Side-chain substitutions in a minibinder against a VapC family toxin

The target, a bacterial VapC family toxin from a type II toxin-antitoxin system, has the sequence: MSAPSNPQGSVVIDANVLIAICSKKAGRHIKAEDRLKHYGQQGWHLYAPGVIVAETLYVLCGKYQNGLLTSSEHTTAIQTFQIYMGTINMAPSGDGALIKRAEEIRSGYGCSRSADSIYLALAEELLKSGPGELLTFDQDLQKQAAKNAPTVAIHLLT

The starting design, an 83-residue minibinder, has the sequence: MSDEELRFEILDAIDEALYHYYFKGASDEEAVEALLDALSEDPRAERYAEDAAEIIAENLEDERSRREFLRIFEEVKRRLARR

In silico complex, binder last:
Amino acid sequence: MSAPSNPQGSVVIDANVLIAICSKKAGRHIKAEDRLKHYGQQGWHLYAPGVIVAETLYVLCGKYQNGLLTSSEHTTAIQTFQIYMGTINMAPSGDGALIKRAEEIRSGYGCSRSADSIYLALAEELLKSGPGELLTFDQDLQKQAAKNAPTVAIHLLT
Amino acid sequence: MSDEELRFEILDAIDEALYHYYFKGASDEEAVEALLDALSEDPRAERYAEDAAEIIAENLEDERSRREFLRIFEEVKRRLARR
């Protein structure tokens, strides 16, 4: 049998993808889960900067506090988050190694949405080792990437 | 959309705008614009947004954060009233 023709790569996961999966809102969770399954079938590795942990916990807590998740739904969301984090690799050299590049990217668009730049910086770093992309629901991240990190392919979920 | 579904969608939209504002560093103007976009399509939206804002304000335990949110929300209401 000949070698597969689908090269292994890496995908950086934006927090909004995990938030959608964990909160199961409006069918967005299905689209996210299907895409992650697609990466798994290709042998691609999932990555995220460590800030994804704080970001996801913050949003899930806010949704529970504001009545968008019941107590049991929040508990299930946290359990789901733990499961997915068990499959996601952190930045290979840590978030600290990304600071310089993240600041360069952010400086191209100002302080609004400054947290997005570390996701883009990680995606750029991973491209040095193979094919890759960044997975997000956020069209504004796609626009920032096109301008300030154009080598990063964005897979926009809709 | 049912009244209940719209109430949920409005609360969710405000919750998301606050996540972008407090965690992601969105500006005051970006927060106002996001809320205007979410509230502009249904005539019931402003009243449901007032109910949602009360829930959210009560749950913002930091007084500075609560005042900032209410100031943003008042600006949204002012812009909606001009339409």
């Amino acid at each position: 049998m000949s070698a597969p023709s689908n090269p292994q790569g890496s995908v950086v996961i934006d927090a909004n993808v995990l938030i959608a999966i964990c909160s199961k809102k409006a069918g967005r969770h299905i689209k996210a889960e299907d895409r992650l399954k697609h990466y798994g079938q290709q042998g691609w590795h999932l990555y995220a900067p460590g800030v994804i942990v704080a970001e996801t916990l913050y949003v899930l807590c806010g949704k529970y506090q504001n009545g968008l998740l019941t107590s049991s739904e929040h508990t299930t969301a946290i359990q789901t988050f733990q499961i997915y984090m068990g499959t996601i690799n952190m930045a290979p050299s840590g978030d600290g190694a990304l600071i310089k590049r993240a600041e360069e990217i952010r400086s191209g668009y100002g302080c609004s949405r400054s947290a997005d730049s570390i996701y883009l910086a990680l995606a750029e770093e991973l491209l040095k080792s193979g094919p890759g992309e960044l997975l997000t629901f956020d069209q504004d991240l796609q626009k920032q990437a096109a301008k300030n990190a154009p080598t990063v392919a964005i897979h926009l979920l809709t | 959309m049912s009244d209940e579904e719209l109430r949920f969608e409005i609360l969710d939209a405000i919750d998301e705008a606050l996540y972008h504002y407090y965690f992601k560093g969105a500006s005051d103007e970006e927060a106002v614009e996001a809320l205007l976009d979410a509230l502009s399509e249904d005539p019931r939206a402003e009243r449901y947004a007032e109910d949602a804002a009360e829930i959210i304000a009560e749950n913002l335990e930091d007084e500075r954060s609560r005042r900032e949110f209410l100031r943003i929300f008042e600006e949204v209401k002012r812009r909606l009233a001009r339409r």

The target site combines helical residues, including Glu55, Tyr58, Lys63, Asn66 and Asp116, with loop residues such as Asp14, Lys25, Leu68 and Arg113. The binder meets it mainly through helix 1, with further contacts from helices 2 and 3. All structures and binding outcomes here are computed, not measured. Each mutant is built on and compared with the incumbent, the best design so far.

Mutant 1 is Tyr22→Trp + Lys24→Glu, both in helix 1. Binder Tyr22 grazes target Tyr58, while Lys24 forms salt bridges with target Asp14, Glu55 and Asp116. Carrying these substitutions, the binder is predicted to be severely impaired in binding. No reliable complex emerges. Placing a negative charge among acidic residues is the likeliest cause, although the tryptophan may contribute.

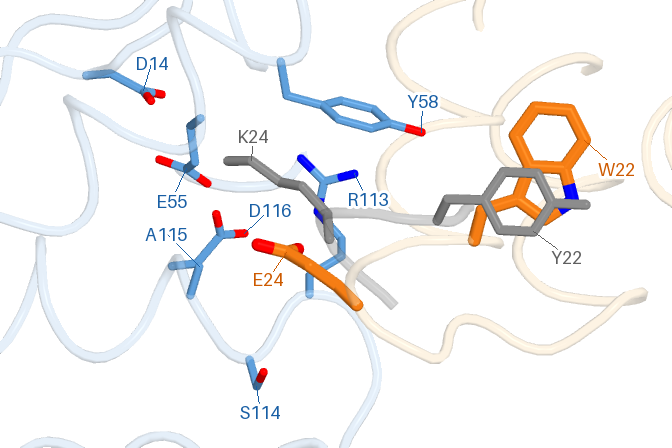
Lys24→Glu and Tyr22→Trp near target Asp14, Glu55, Tyr58 and Asp116, with old side chains gray, new ones orange and target residues blue. Throughout, dashed lines are the polar contacts of just the one model drawn; only those that persist from model to model count as bonds in the text.

Mutant 2 is Phe8→Met + Glu30→Leu. Binder Phe8, in helix 1, rests against target Leu68, and Glu30, in helix 2, hydrogen-bonds to target Ser112. Predicted engagement with the target remains about steady, and the incumbent stays. Met8 preserves the nonpolar contact, while Leu30 only brushes Ser112, suggesting that the lost hydrogen bond matters little.

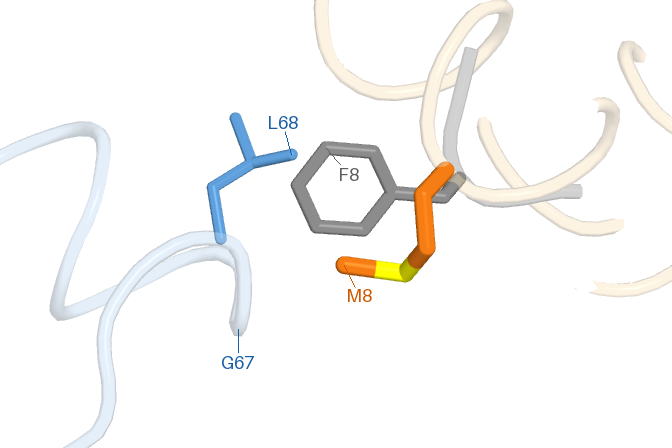
Phe8→Met beside target Gly67 and Leu68.

Mutant 3 is Phe8→Leu + Glu9→Ala + Phe23→Leu + Lys24→Phe. Binder Phe8 touches target Leu68, Glu9 has no steady partner, Phe23 lies against target Val51, Ala54, Glu55 and Tyr58, and Lys24 faces the acidic cluster. The variant loses much of its predicted affinity. Its placement is uncertain, plausibly because it gives up both an aromatic ring and the charge that complements the cluster.

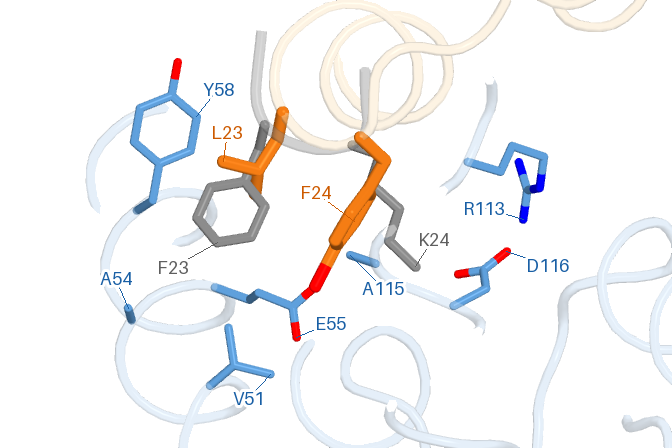
Lys24→Phe and Phe23→Leu near target Val51, Glu55, Tyr58 and Asp116.

Mutant 4, Phe8→Pro + Phe23→Met, replaces the rings that meet target Leu68 and the patch around target Tyr58. Its predicted binding trails far behind the incumbent's. The complex cannot be modelled with confidence. Proline may distort helix 1, and flexible methionine may fit the patch less well than a flat ring.

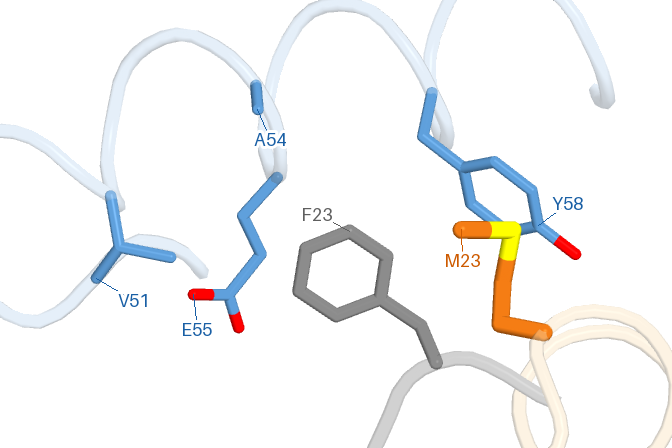
Phe23→Met, laid onto the earlier design's pose, near target Val51, Ala54, Glu55 and Tyr58.

Mutant 5 is Phe8→Tyr + His20→Tyr + Tyr22→Phe + Ile55→His. Binder Phe8 touches target Leu68, His20 hydrogen-bonds to target Arg113, Tyr22 skims target Tyr58, and Ile55, in helix 3, leans on target Asn66. With these substitutions, modelled binding is greatly improved, and the mutant becomes the incumbent. Tyr8 and His55 retain the old packing and add hydrogen bonds to the backbone of Leu68 and Asn66, respectively. Tyr20 lies against target Arg113 and Asp138, Phe22 stays peripheral, and binder Lys24 no longer crowds the like-charged Arg113. Added polar contacts probably help, but no single substitution can be credited.

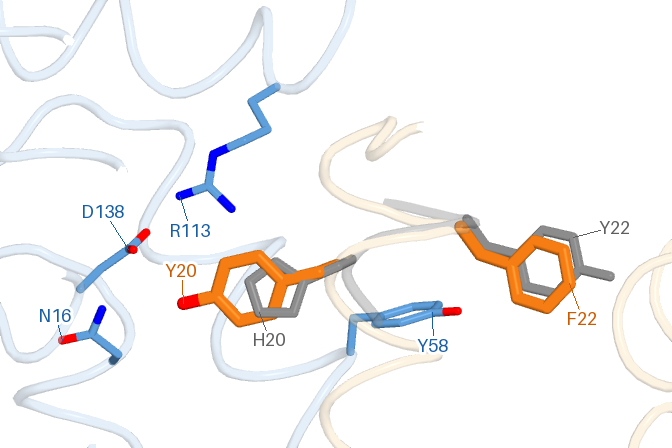
His20→Tyr and Tyr22→Phe near target Asn16, Tyr58, Arg113 and Asp138.

Mutant 6 is Glu16→His + Tyr19→Ala. Binder Glu16 pairs with target Lys25, while Tyr19 contacts target Ile19, Glu55 and Val59 and hydrogen-bonds to Glu55. Predicted engagement fades sharply. No dependable binding mode is found. Alanine would leave a gap in the middle of the interface, and histidine is a poor stand-in for a negative charge.

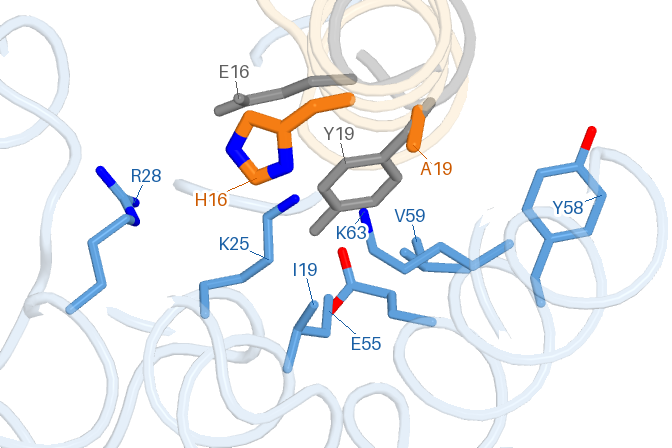
Tyr19→Ala and Glu16→His near target Ile19, Lys25, Glu55 and Val59.

Mutant 7 is Asp15→Ser + Tyr20→Leu + Lys24→Phe + His55→Val. Binder Asp15 contacts target Lys63, Asn66 and Leu68; Tyr20 meets target Arg113 and Asp138; Lys24 pairs with target Glu55 and Asp116; and His55 bonds to the target backbone at Asn66. The variant suffers a large loss of computed affinity. Its position on the target is unresolved. Removing the charge at 24 is again suspect, though several other polar groups go with it.

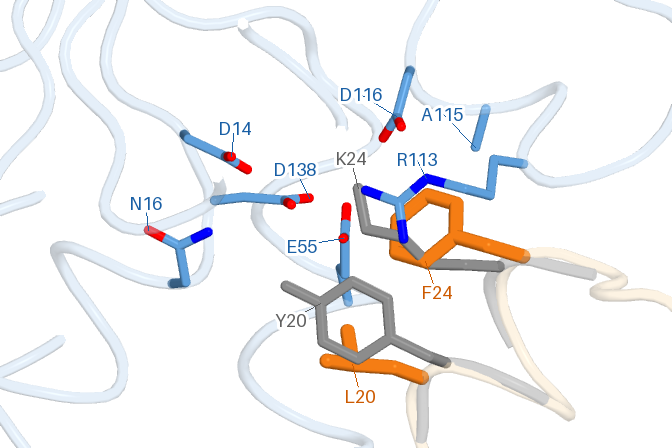
Lys24→Phe and Tyr20→Leu, laid onto the earlier design's pose, near target Glu55, Arg113, Asp116 and Asp138.

Mutant 8 is Phe22→Tyr + Gly25→His. Binder Phe22 hardly reaches target Tyr58, while Gly25, in the loop after helix 1, makes backbone hydrogen bonds to target Ser112 and Arg113. Predicted binding trails the incumbent's. Tyr22 remains marginal, and His25 loses those bonds. Glycine may permit a close backbone approach that a larger residue hinders.

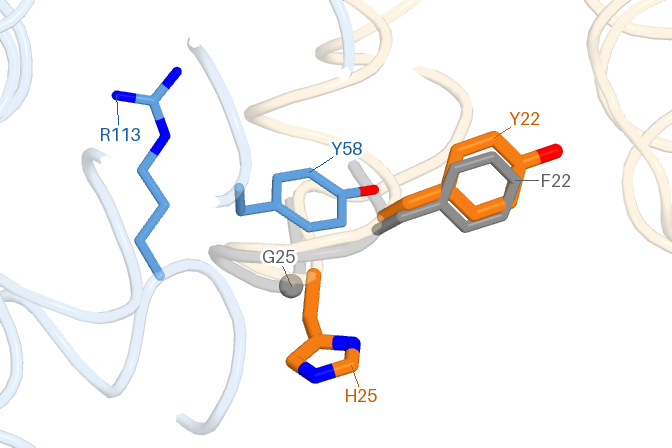
Gly25→His and Phe22→Tyr near target Tyr58 and Arg113.

Mutant 9 is Tyr20→Phe + Phe22→Trp + Phe23→Tyr + Ala26→Ser. Binder Tyr20 meets target Arg113 and Asp138, Phe23 occupies the patch around target Ala54, and Phe22 and loop residue Ala26 make only glancing contacts. So altered, the binder is expected to be strongly impaired in binding. Phe20, Trp22 and Ser26 keep much the same neighbors. Tyr23 gains a hydrogen bond to the backbone of target Glu55 but loses target Val51 and Ala54, so its hydroxyl may displace the ring from a nonpolar seat.

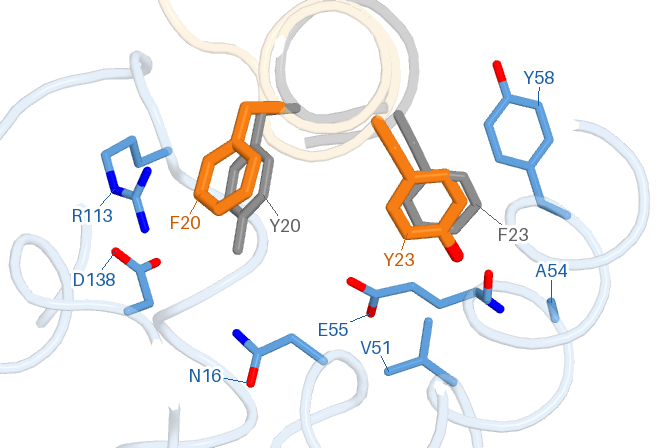
Phe23→Tyr and Tyr20→Phe near target Val51, Ala54, Glu55 and Arg113.

Mutant 10 is Asp12→Leu + Asn59→Asp. Binder Asp12 forms salt bridges with target Lys25 and Lys63, and Asn59, in helix 3, hydrogen-bonds to target Gln65 and Asn66. Modelled engagement weakens greatly. Leu12 retains only contact with target Leu68, and binder Glu16 also loses its bridge to Lys25. Asp59, which lacks asparagine's side-chain donor, no longer bonds to Asn66 or the Gln65 backbone. Either set of losses could explain the decline.

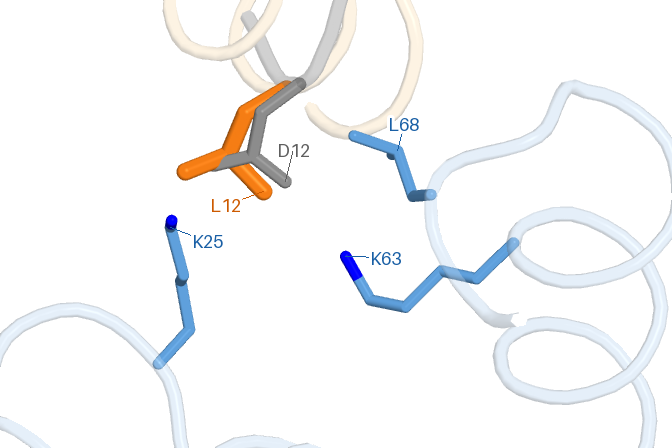
Asp12→Leu near target Lys25, Lys63 and Leu68.

Mutant 11 is Phe22→Asp + His55→Asn. Binder Phe22 skims target Tyr58, while His55 rests on target Asn66 and bonds to its backbone. The variant gains predicted affinity and replaces the incumbent. Asn55 keeps the hydrogen bond with less packing, and Asp22 is still peripheral. The contacts do not explain the gain.

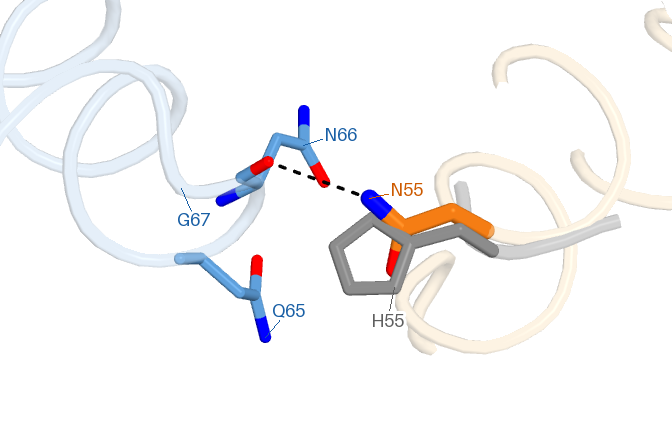
His55→Asn near target Gln65, Asn66 and Gly67.

Mutant 12 is Asp15→Asn + Asp22→Glu + Phe23→Val + Glu30→Gln. Binder Asp15 pairs with target Lys63, Asp22 grazes target Tyr58, Phe23 fills its patch, and Glu30 contacts target Ser112 and Arg113. Computed binding falls far short of the incumbent's. Asn15 loses the salt bridge, Gln30 loses the Ser112 hydrogen bond, and Glu22 changes little. Val23 reaches only Tyr58, and leaving the rest of that patch uncovered is a plausible major cost.

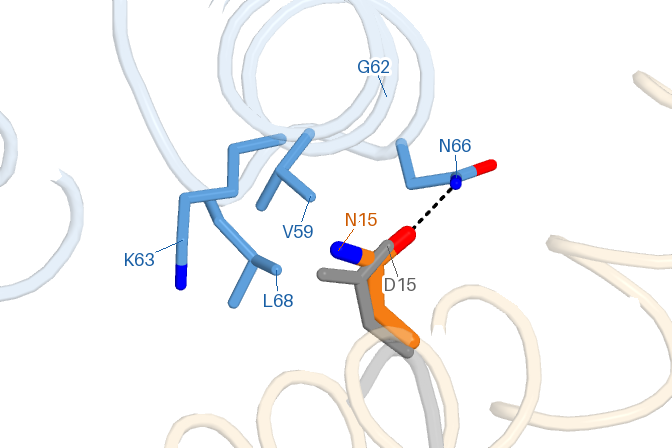
Asp15→Asn near target Gly62, Lys63, Asn66 and Leu68.

Mutant 13 is Asp15→Thr + Asp22→Phe. Binder Asp15 pairs with target Lys63, bonds to Asn66 and touches Leu68, while Asp22 sits at the edge near target Tyr58. Carrying the pair, the binder is improved in predicted binding and becomes the incumbent. Thr15 keeps the Asn66 bond and fits against target Gly62, Lys63 and Leu68, while Phe22 remains marginal. Binder Glu16 now pairs with Lys63 and Leu11 reaches Asn66, although binder Glu16, Lys24 and Gly25 each give up a polar contact elsewhere. Threonine's added packing may outweigh its lost charge, but it is not tested alone.

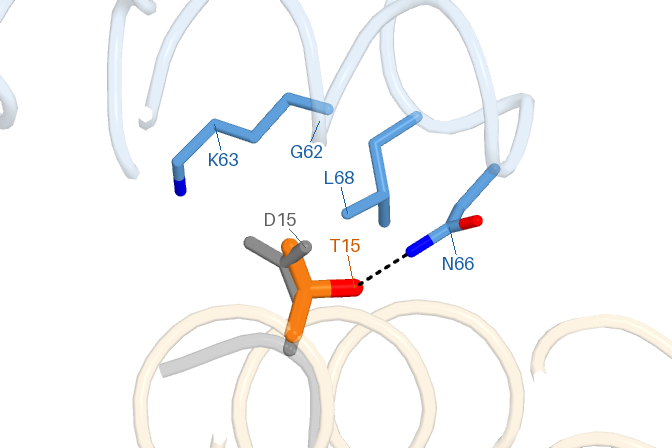
Asp15→Thr near target Gly62, Lys63, Asn66 and Leu68.

Mutant 14 is Lys24→Arg + Ile56→Val. Binder Lys24 pairs with target Glu55 and Asp116, and Ile56, in helix 3, touches target Asn66. Predicted engagement holds roughly steady, so the incumbent is retained. Arg24 keeps both bridges and reaches target Asp14 and Tyr119, but sits near the like-charged target Arg113, while Val56 largely withdraws from Asn66. Gains and losses may cancel.

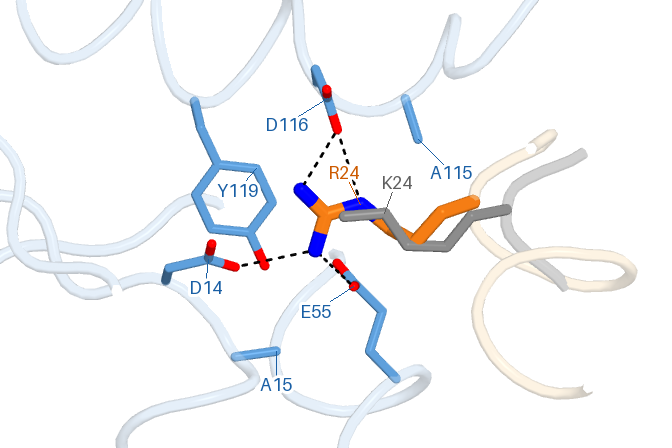
Lys24→Arg near target Asp14, Glu55, Asp116 and Tyr119.

Mutant 15 is Leu11→Phe + Asn59→His. Binder Leu11, in helix 1, lies against target Asn66 and Leu68, and Asn59 bonds to target Gln65 and Asn66. The variant sheds much of its predicted affinity. Phe11 keeps its neighbors, but His59 loses its hydrogen bonds, binder Tyr8 loses its bond to Leu68, and Thr15 packs less fully. The bulkier side chains may push this edge out of alignment.

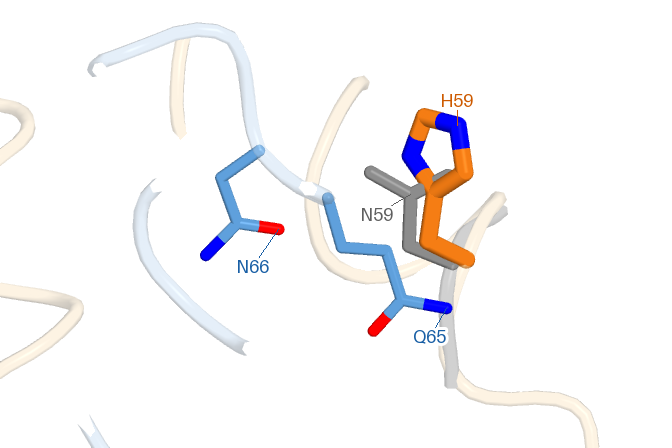
Asn59→His beside target Gln65 and Asn66.

Mutant 16 is Asp12→Gly + Glu16→Lys + Tyr20→Gln + Lys24→Arg. Binder Asp12 and Glu16 both pair with target Lys25 and Lys63, Tyr20 contacts target Asn16 and Arg113, and Lys24 faces the acidic cluster. Predicted binding lags far behind the incumbent's. No credible complex results. Since Arg24 is tolerated in mutant 14, likelier causes are the lost acids, a new positive charge facing target lysines, and the missing ring at 20.

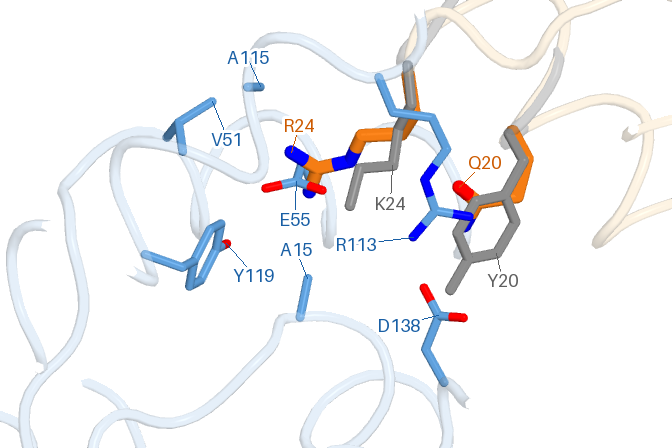
Lys24→Arg and Tyr20→Gln, laid onto the earlier design's pose, near target Glu55, Arg113, Tyr119 and Asp138.

The best design overall is mutant 13, which differs from the start by Phe8→Tyr + Asp15→Thr + His20→Tyr + Tyr22→Phe + Ile55→Asn. It is predicted to bind far better than the start, through a confidently modelled interface.

Its sequence is: MSDEELRYEILDAITEALYYYFFKGASDEEAVEALLDALSEDPRAERYAEDAAENIAENLEDERSRREFLRIFEEVKRRLARR

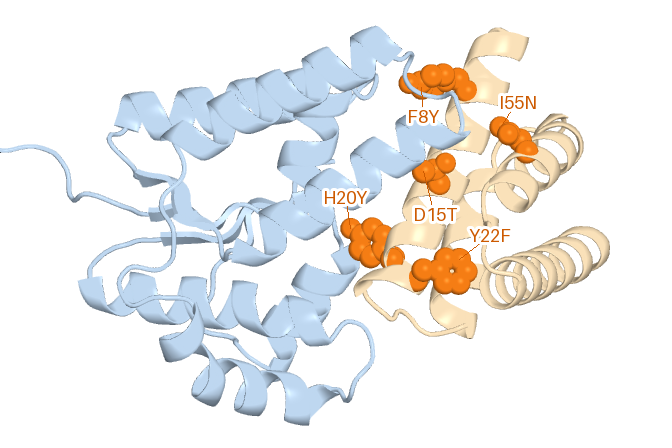
The whole final complex, with the target pale blue, the binder pale orange and side chains that differ from the start as orange spheres.

Although every mutant combines substitutions, the predictions favor a consistent pattern. Helix 1 carries most of the interface, with acids at binder positions 12 and 16 facing target Lys25 and Lys63, and lysine or arginine at 24 facing target Glu55 and Asp116. Between them, binder Tyr19 and Phe23 cover the surface around target Glu55 and Tyr58, and Tyr20 lies against target Arg113. Around target Gln65, Asn66 and Leu68, the favored binder residues offer hydrogen bonds or close packing: Tyr8, Leu11, Thr15, Asn55 and Asn59. Binder positions 22 and 30 appear more permissive.

The predictions disfavor mutants that remove or reverse the charges at binder positions 12, 16 and 24, strip the ring from 19, shrink or hydroxylate Phe23, put proline in helix 1, enlarge Gly25, or sacrifice the hydrogen bonds of Asn59.